The target is the UNC-like C-terminal-domain-containing protein from Gigaspora.

Target sequence: MITRIVKDVIKNSSESETRLIPNYALLSSGARIIPHLTSSEYVGYPDEFVKRQVLKMFNIKPTQSKPAKIVLTSNNEAGNCFCFTGTHGQLAIHLSHNIKVVSITYEHLNPTLALDPDDMRRAPKTFEIVGISVDSQEKYDEYFQLGSFDYKLDGPPAQSFEINLQNLGLLPVMKAVILKIMGNWGDDELTCLYQVKVHGYVSKKI

Starting minibinder sequence: QLRTFRFPYTPEMREFQRRGLELRGRGASPAELRALFRDYLERNPEALEEYRRHEGSRAYARFFFFFAPPAP

The predicted pose of the binder on its target:
């Protein structure tokens, strides 16, 4: 009994730890979406006027994506997500500060809050993280492949992914990151992202 | 272990990336995406040079849009 209570306290503390560390992908802190490196929003209605009128006639509401910047906020209620078409897409974030990236946290909708089973099937599964260095030359951006990871649908809603630290001393300071989604949990039509956090150490230059 | 890729930072590169993401979002075929990539490289010598330095690497193409290089 006491051991279980202590384990529950430790578990809850671990899950809340990311809330107490700086997030450099927070919109209110100055992080921004990089539009030309970010997938277009999913559109549920066809563009064609006639087809659109048919859907309205049958009271069919489109699935609506929020703007990509929603991913830089803590508003993780059902429907407050950025969606792109299909199972592959990407989200690019200009960080609020130049940092040596240590870890990324992805938080999906808590399954107990899902209004529709499809909310969970739209979660990202496999993804890669790419960093863009502040040391990029005037003519070139330097891109760094920081790792490949899997979001586990049967895990906690917020999951943290550590960058391989064996090269930490060689890792440059990053001004931006790209989250490249390579698959989802079973929705062939769209994938939805709720919140991304980026953690690390602020640095001026190396 | 830590791989780096260099890509020219130009308005043409930004437009190429925007078009690639748009076509992928519409479900464009691999052939359409390869054609976009080929056209970009043909018009942008510095990008072609960087692509050749990676010897047509799938990792380089996958980084940007999962493009495969055109067949010889």
């Amino acid at each position: 009994m006491i051991t279980r209570i202590v384990k529950d306290v430790i578990k809850n503390s671990s899950e809340s730890e990311t809330r107490l560390i700086p997030n450099y992908a927070l919109l209110s802190s100055g992080a921004r979406i990089i539009p030309h490196l970010t997938s277009s929003e999913y559109v549920g209605y066809p563009d064609e006027f006639v087809k659109r009128q048919v859907l309205k006639m049958f009271n069919i509401k489109p699935t609506q994506s929020k703007p990509a910047k929603i991913v830089l906020t803590s508003n993780n209620e059902a429907g407050n997500c950025f969606c792109f078409t299909g199972t592959h897409g990407q989200l690019a974030i200009h960080l609020s500060h130049n940092i040596k990236v240590v870890s990324i946290t992805y938080e999906h909708l808590n399954p107990t809050l899902a209004l529709d089973p499809d909310d969970m099937r739209r979660a990202p599964k496999t993804f890669e993280i790419v960093g863009i260095s502040v040391d990029s030359q005037e003519k070139y951006d330097e891109y760094f492949q920081l790792g490949s990871f899997d979001y586990k649908l049967d895990g906690p809603p917020a999951q943290s992914f550590e960058i391989n630290l064996q090269n930490l001393g060689l890792l440059p300071v990053m001004k931006a990151v790209i989250l490249k989604i390579m698959g989802n949990w079973g929705d062939d039509e769209l994938t939805c992202l709720y919140q991304v956090k980026v953690h690390g150490y602020v640095s001026k230059k190396i | 272990q830590l791989r780096t890729f260099r890509f020219p930072y130009t308005p043409e590169m930004r437009e190429f990336q925007r078009r690639g993401l748009e076509l992928r979002g519409r479900g464009a075929s691999p052939a359409e995406l390869r054609a976009l990539f080929r056209d970009y490289l043909e018009r942008n010598p510095e990008a072609l040079e960087e692509y050749r330095r990676h010897e047509g690497s799938r990792a380089y193409a996958r980084f940007f849009f999962f493009f495969a290089p055109p067949a010889p």

Every structure described here, and every gain, loss or tie in binding, is a computational estimate rather than a measurement.

The first design applies p.Arg6Asn + p.Leu21Phe + p.Phe64Tyr to the starting binder, our initial template. Binder Arg6 forms a salt bridge with target Glu142, helical Leu21 rests against target Leu37, Thr38 and Gln90, and Phe64 has no steady partner. This variant is predicted to bind far less tightly than the template. It finds no reliable pose, so contacts cannot tell us which mutation is responsible.

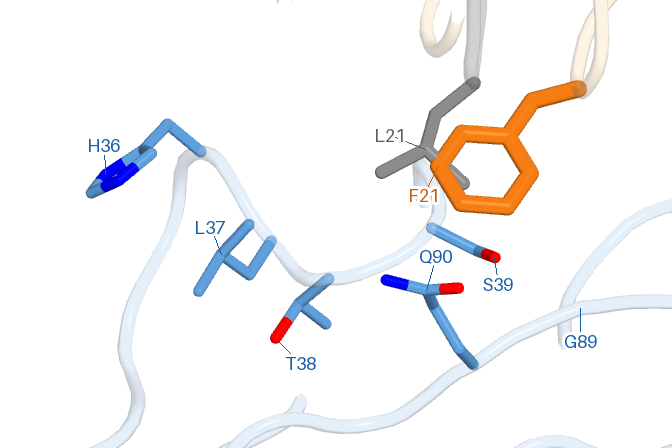
The p.Leu21Phe site near target Leu37, Thr38 and Gln90, with the old side chain gray, the new one orange and target residues blue. Here and below, any dashes link polar atoms that lie close in one sampled model; a bond that most other predictions lack is treated as absent in the text.

Next comes p.Phe5Val, in the binder's strand, where Phe5 shares a backbone hydrogen bond with target Tyr143. Predicted affinity stays about the same, and the template is kept. Valine preserves the bond, and binder Gln17 picks up target His36. Strand pairing uses main-chain atoms, which probably explains why the ring is dispensable.

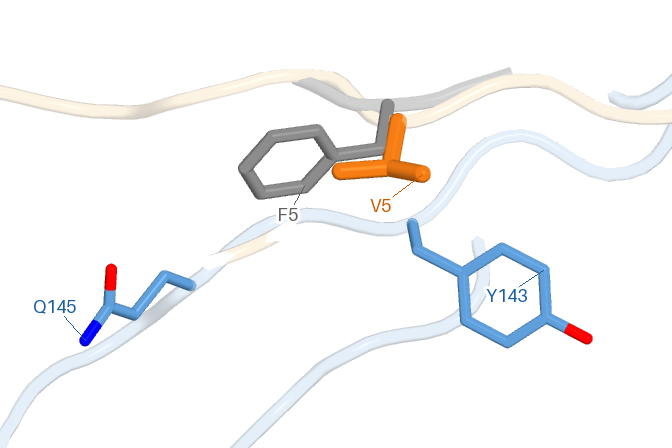
The p.Phe5Val site beside target Tyr143 and Gln145.

Two residues along, p.Phe7Ile replaces a phenylalanine that pairs with the backbone of target Asp141 and leans on Tyr143. In silico, this should raise affinity, and the design becomes the template. Isoleucine keeps both contacts. Binder Tyr9 gains target Tyr140 and binder Gln17 gains His36, although Arg6 loses its salt bridge. Beta-branched residues favor strands, so isoleucine may steady the pairing.

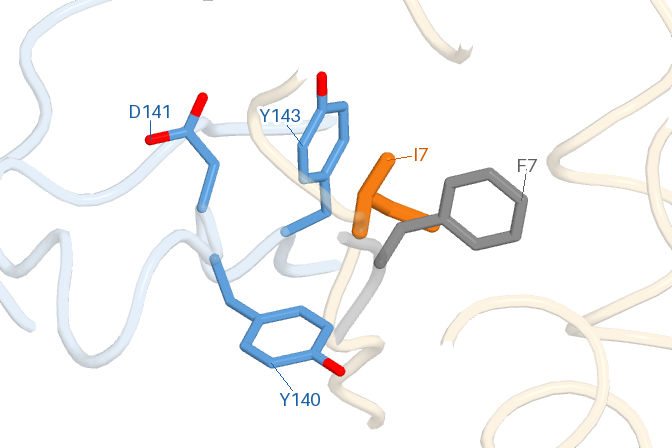
The p.Phe7Ile site with target Tyr140, Asp141 and Tyr143.

With p.Leu21Lys, we revisit the leucine lying against target Leu37, Thr38 and Gln90. The variant probably binds far worse, according to the prediction, and has no dependable placement. A likely reason is that burying lysine's charge costs favorable interactions with water, a price leucine does not pay.

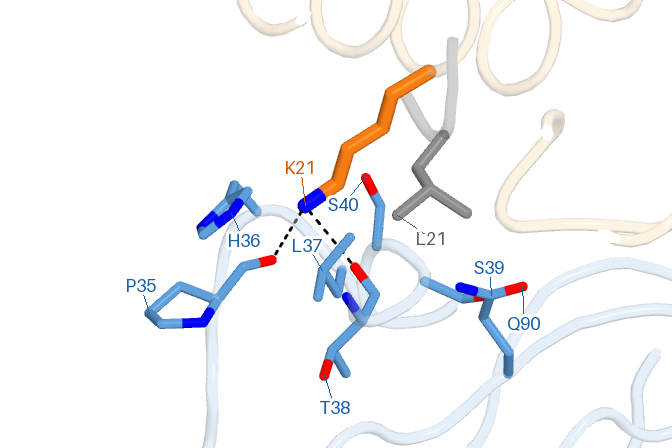
The p.Leu21Lys site among target Leu37, Thr38, Ser39 and Gln90.

In p.Leu2Tyr + p.Arg18Asn + p.Phe66Tyr, the outgoing Leu2 touches target Phe144 and Leu171, Arg18 touches His36, and Phe66 grazes Lys180. Adding these mutations is expected to make binding much weaker. No trustworthy pose emerges, and with separate patches altered together, the cause remains open.

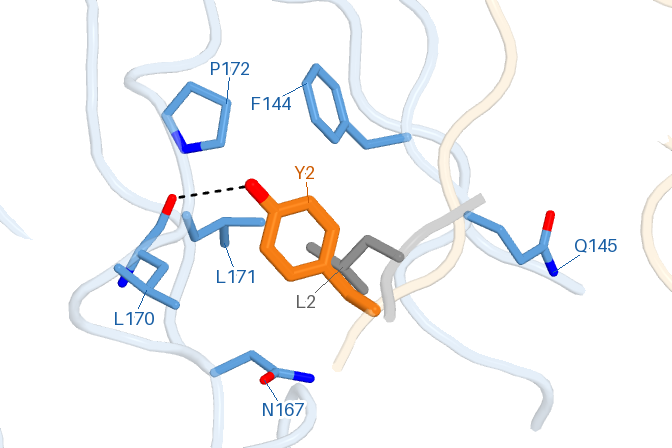
The p.Leu2Tyr site near target Phe144, Leu171 and Pro172.

Now consider p.Ile7Pro + p.Arg24Ala + p.Arg62Tyr. Binder Ile7 engages target Asp141 and Tyr143, Arg24 brushes His88, and Arg62 forms a salt bridge with Glu128. This variant is modelled as binding far less tightly than the template, without a convincing pose. Proline lacks an amide hydrogen and may disrupt strand pairing, though removing Arg62's charge could also matter.

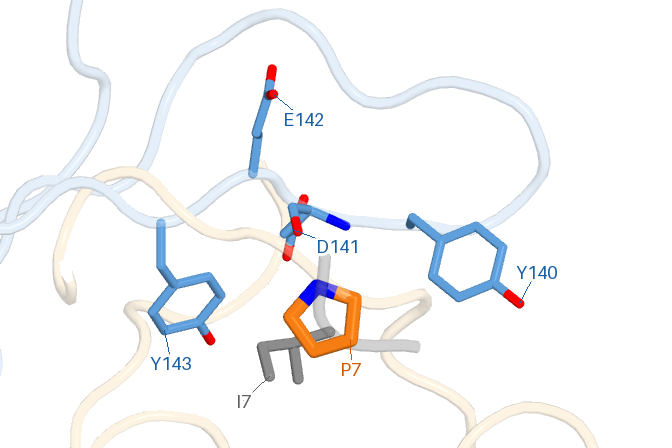
The p.Ile7Pro site, overlaid on the template's pose, beside target Asp141 and Tyr143.

In the loop after the strand, p.Tyr9Lys changes a residue that bonds to the backbone of target Lys139 and lies against Tyr140 and Asp141. Predicted affinity goes up, making this the template. Lysine retains those contacts, packs along Lys139, and adds a salt bridge to Asp141 and a hydrogen bond to the backbone of target Gln137. Its flexible, positively charged side chain seems well suited to this acidic neighborhood.

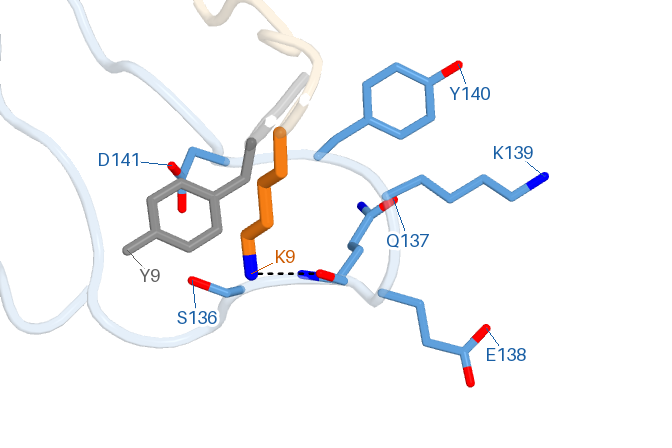
The p.Tyr9Lys site with target Gln137, Lys139, Tyr140 and Asp141.

The next design is p.Phe5Tyr + p.Arg14Ile + p.Pro69Glu. Binder Phe5 pairs with target Tyr143 and touches Gln145, Arg14 packs against and hydrogen-bonds to His36, and Pro69 makes no lasting contact. In silico, affinity should hardly change, so the template stands. Tyr5 keeps the pairing but leaves Gln145, while Ile14 touches His36 without the hydrogen bond. The lost contacts appear minor, unless opposing effects cancel.

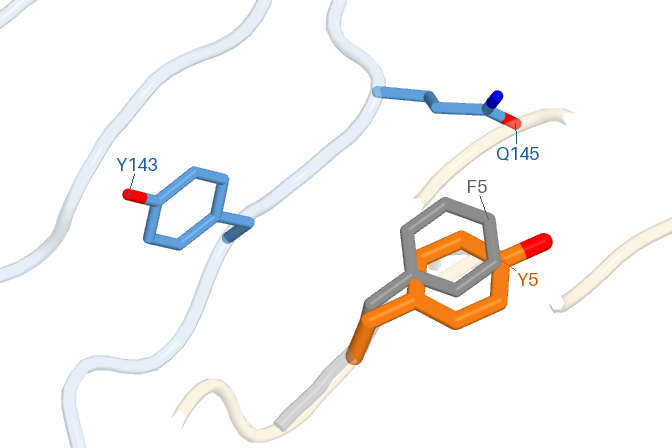
The p.Phe5Tyr site beside target Tyr143 and Gln145.

In p.Thr4Val + p.Ile7Trp + p.Phe65Glu, the original Thr4 sits on target Phe144, Ile7 meets Asp141 and Tyr143, and Phe65 has no stable contact. The prediction is that this variant probably binds worse. Val4 and Trp7 keep the same partners and binder Leu2 gains target Leu170, but Lys9 loses its bond to target Gln137. Tryptophan's bulk may disturb the neighboring loop, although its effect is not isolated.

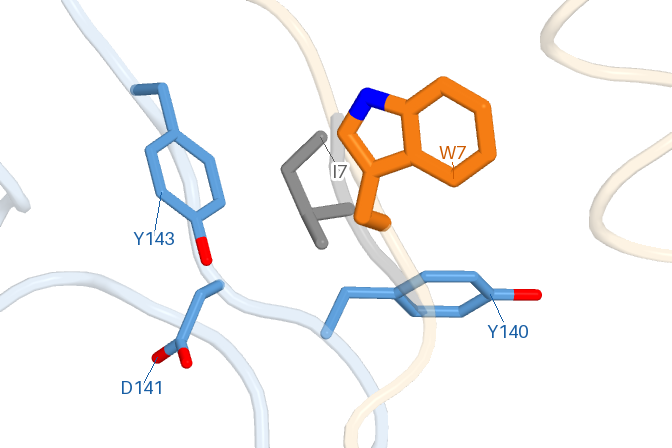
The p.Ile7Trp site with target Tyr140, Asp141 and Tyr143.

Take p.Phe5Arg + p.Ile7Tyr + p.Gly25Ile. Binder Phe5 and Ile7 pair with target Tyr143 and Asp141, while Gly25's backbone bonds to target Thr85. These mutations are predicted to make binding much weaker. The pairing survives, but the pose shifts and Ile25 meets target Ser39. Despite new contacts from binder Leu2, Thr4 and Gln17, Lys9 lets go of target Gln137, and Phe63 leaves target Val130 and Tyr143. Extra bulk at position 7 or 25 may push the binder aside.

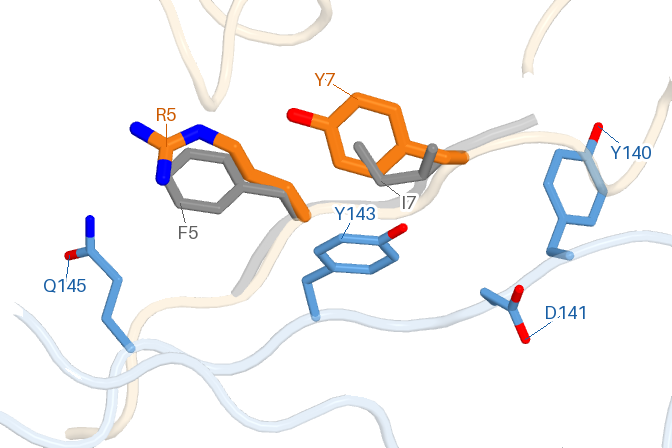
The p.Ile7Tyr + p.Phe5Arg sites along target Asp141, Tyr143 and Gln145.

In p.Pro8Leu + p.Lys9Arg + p.Gln17Pro, the outgoing Pro8 touches target Tyr140, Lys9 holds Gln137 and Lys139 through Asp141, and Gln17 touches His36 and Leu37. This variant is computed to bind far less tightly than the template. Yet Leu8 adds target Lys139, and Arg9 forms salt bridges with target Asp135 and Asp141. Meanwhile, Pro17 loses His36 and binder Phe63 loses target Val130. A proline-distorted helix plausibly outweighs the richer contacts in the loop.

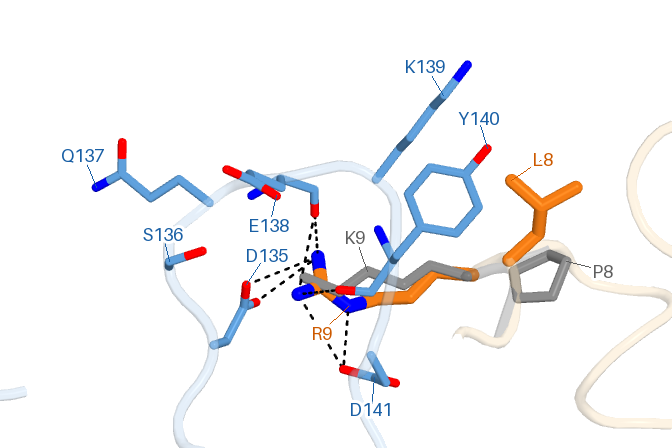
The p.Lys9Arg + p.Pro8Leu sites near target Asp135, Lys139, Tyr140 and Asp141.

Next is p.Arg3Gln + p.Thr4Ser + p.Ala61Gln. Binder Arg3 pairs with and lies against target Gln145, Thr4 touches Phe144, and Ala61 has no steady partner. Predicted affinity rises, and all three mutations enter the template. Gln3 keeps the backbone bond, while Ser4 retains Phe144 and hydrogen-bonds to target Glu142. Binder Phe5 settles onto target Tyr143, though Phe63 loses target Val130 and its bond to Lys180. Serine's new bond may help, but the credit belongs to the combination.

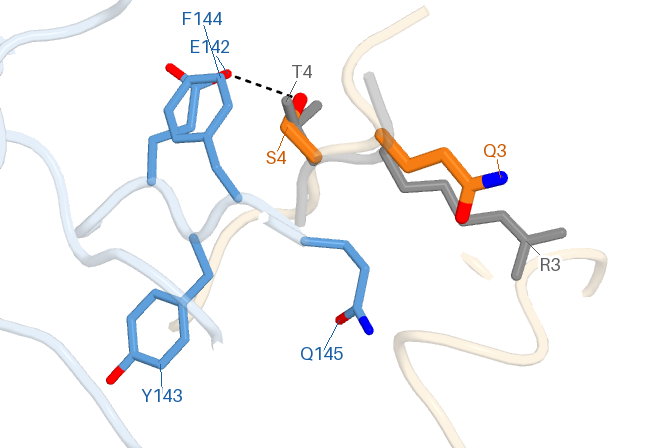
The p.Thr4Ser + p.Arg3Gln sites with target Glu142, Phe144 and Gln145.

In p.Arg14Glu + p.Gln17Ala + p.Glu55Lys, helical Arg14 and Gln17 start out against target His36, Gln17 also reaches Leu37, and loop residue Glu55 makes no lasting contact. In silico, this should raise affinity, and it becomes the template. Glu14 and Ala17 both touch His36. Binder Glu46 gains a salt bridge to target Lys139, and Phe63 recovers its bond to target Lys180 while leaving Ile178. Alanine may stabilize the helix and glutamate may suit histidine, but neither is tested alone.

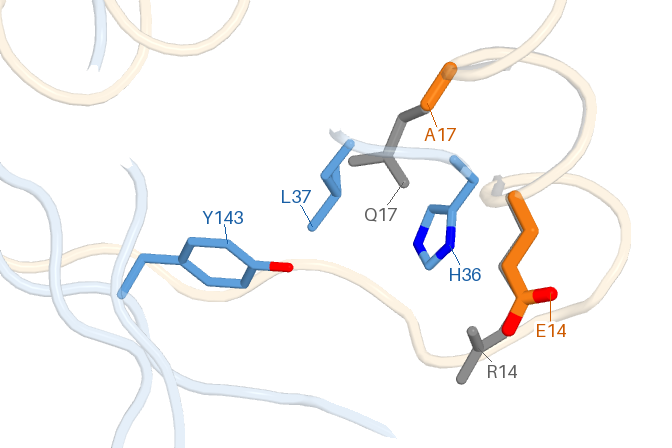
The p.Gln17Ala + p.Arg14Glu sites near target His36, Leu37 and Tyr143.

Now take p.Gln3Arg + p.Phe5Tyr + p.Lys9Glu. Binder Gln3 and Phe5 pair with target Gln145 and Tyr143, and Lys9 bridges to Asp141 while sitting near target Lys175. By prediction, the variant probably binds far worse, and no reliable pose is found. Repulsion between Glu9 and target Asp141 is the leading suspect, since Arg3 and Tyr5 have already appeared together without such a collapse.

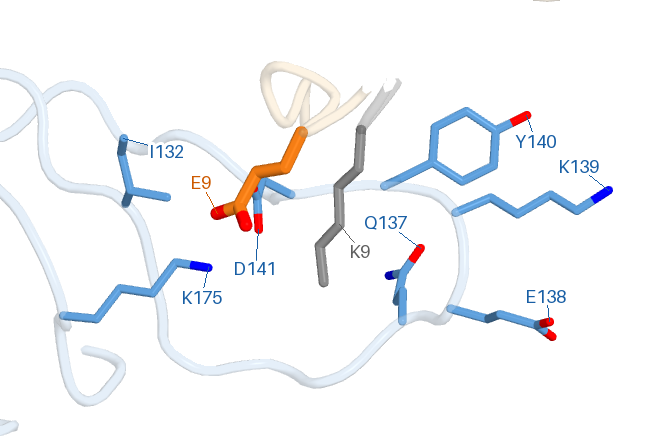
The p.Lys9Glu site, overlaid on the template's pose, near target Glu138, Asp141 and Lys175.

The design p.Gln3Arg + p.Ser4Thr + p.Glu14Arg restores three starting residues. In the template, Gln3 pairs with target Gln145, Ser4 engages Glu142 and Phe144, and Glu14 touches His36. These mutations are expected to make binding weaker. Both arginines keep those partners, but Thr4 loses Glu142. Binder Phe63 also loses its bond to target Lys180, and Phe66 leaves target His88 and Gly89. This fits a role for Ser4 or Glu14 without isolating either.

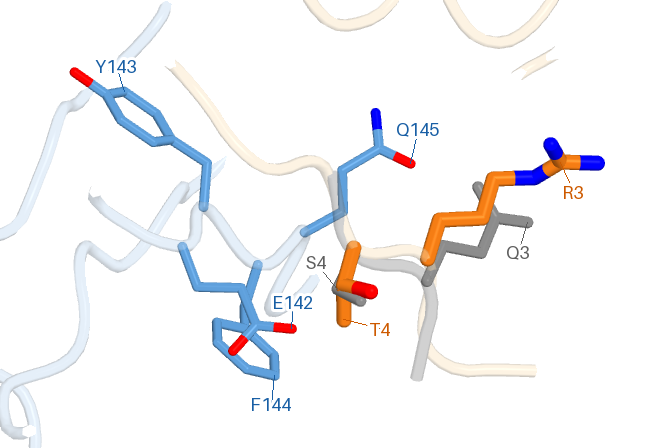
The p.Ser4Thr + p.Gln3Arg sites with target Glu142, Phe144 and Gln145.

In p.Phe5Tyr + p.Met13Ser + p.Glu14Val, the outgoing Phe5 pairs with and rests on target Tyr143, Met13 skims Leu37, and Glu14 touches His36. This variant is predicted to bind less tightly than the template. Tyr5 keeps only the backbone bond, Ser13 has no steady contact, and Val14 still meets His36. Binder Lys9, Arg18 and Leu21 lose target Gln137, His36 and Ser39, respectively. Serine and valine are poorer helix formers, which may loosen this face.

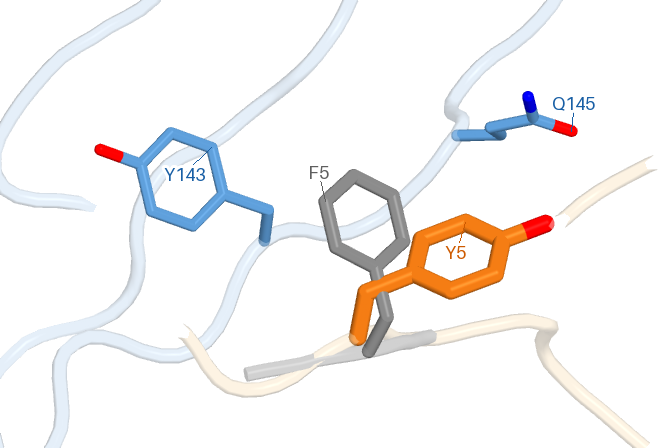
The p.Phe5Tyr site next to target Tyr143 and Gln145.

In p.Glu22Ala + p.Glu50Ala + p.Arg62Pro, the original Glu22 grazes target Ser40, Glu50 touches Tyr140, and Arg62 bridges to Glu128. Predicted affinity drops sharply. Ala22 still grazes Ser40, but Ala50 and Pro62 lose their partners. Binder Phe65 moves onto target Val130, Tyr143 and Lys180, while binder Phe5, Arg6 and Leu21 shed contacts. Besides removing the salt bridge, proline probably distorts its helix.

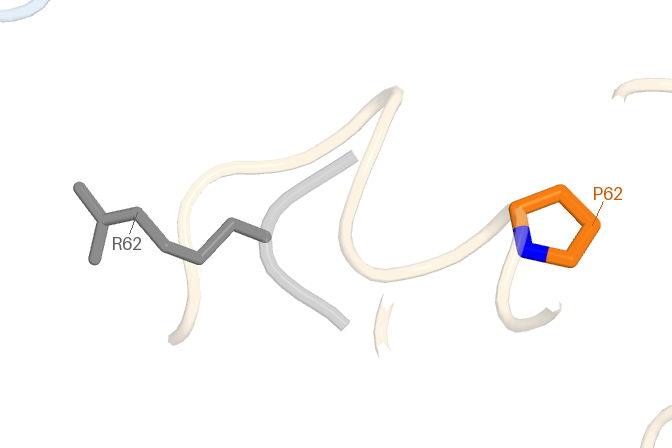
The p.Arg62Pro site, with the old binder overlaid on the new pose and no target residue close enough to draw.

The best design overall carries p.Arg3Gln + p.Thr4Ser + p.Phe7Ile + p.Tyr9Lys + p.Arg14Glu + p.Gln17Ala + p.Glu55Lys + p.Ala61Gln. It is predicted to bind far better than the start, with a confidently modelled interface.

Final sequence: QLQSFRIPKTPEMEEFARRGLELRGRGASPAELRALFRDYLERNPEALEEYRRHKGSRAYQRFFFFFAPPAP

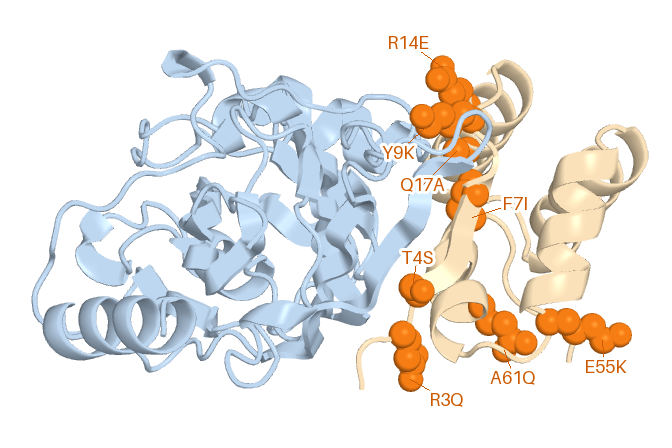
The whole final complex, with the target pale blue, the binder pale orange and side chains that differ from the start as orange spheres.

The predictions favor a binder whose residues 3, 5, 7 and 9 pair, backbone to backbone, with target Gln145, Tyr143, Asp141 and Lys139. The clearest preferences are a compact, beta-branched isoleucine at 7 and a lysine at 9 that reaches target Asp141 and Gln137. Position 5 accepts phenylalanine or valine. On the first helix, position 21 is best left as a nonpolar leucine against target Leu37, Thr38 and Gln90.

With support only from combined mutations, the predictions also favor a small, polar Ser4 facing target Glu142, Glu14 and Ala17 beside target His36, and an intact last helix presenting Arg62 to target Glu128 and Phe63 and Phe66 to the surface around target Lys180. They argue directly against lysine at 21 and, less certainly, against negative charge at 9, aromatic bulk at 7 or 21, a large residue at 25, and proline at 7, 17 or 62.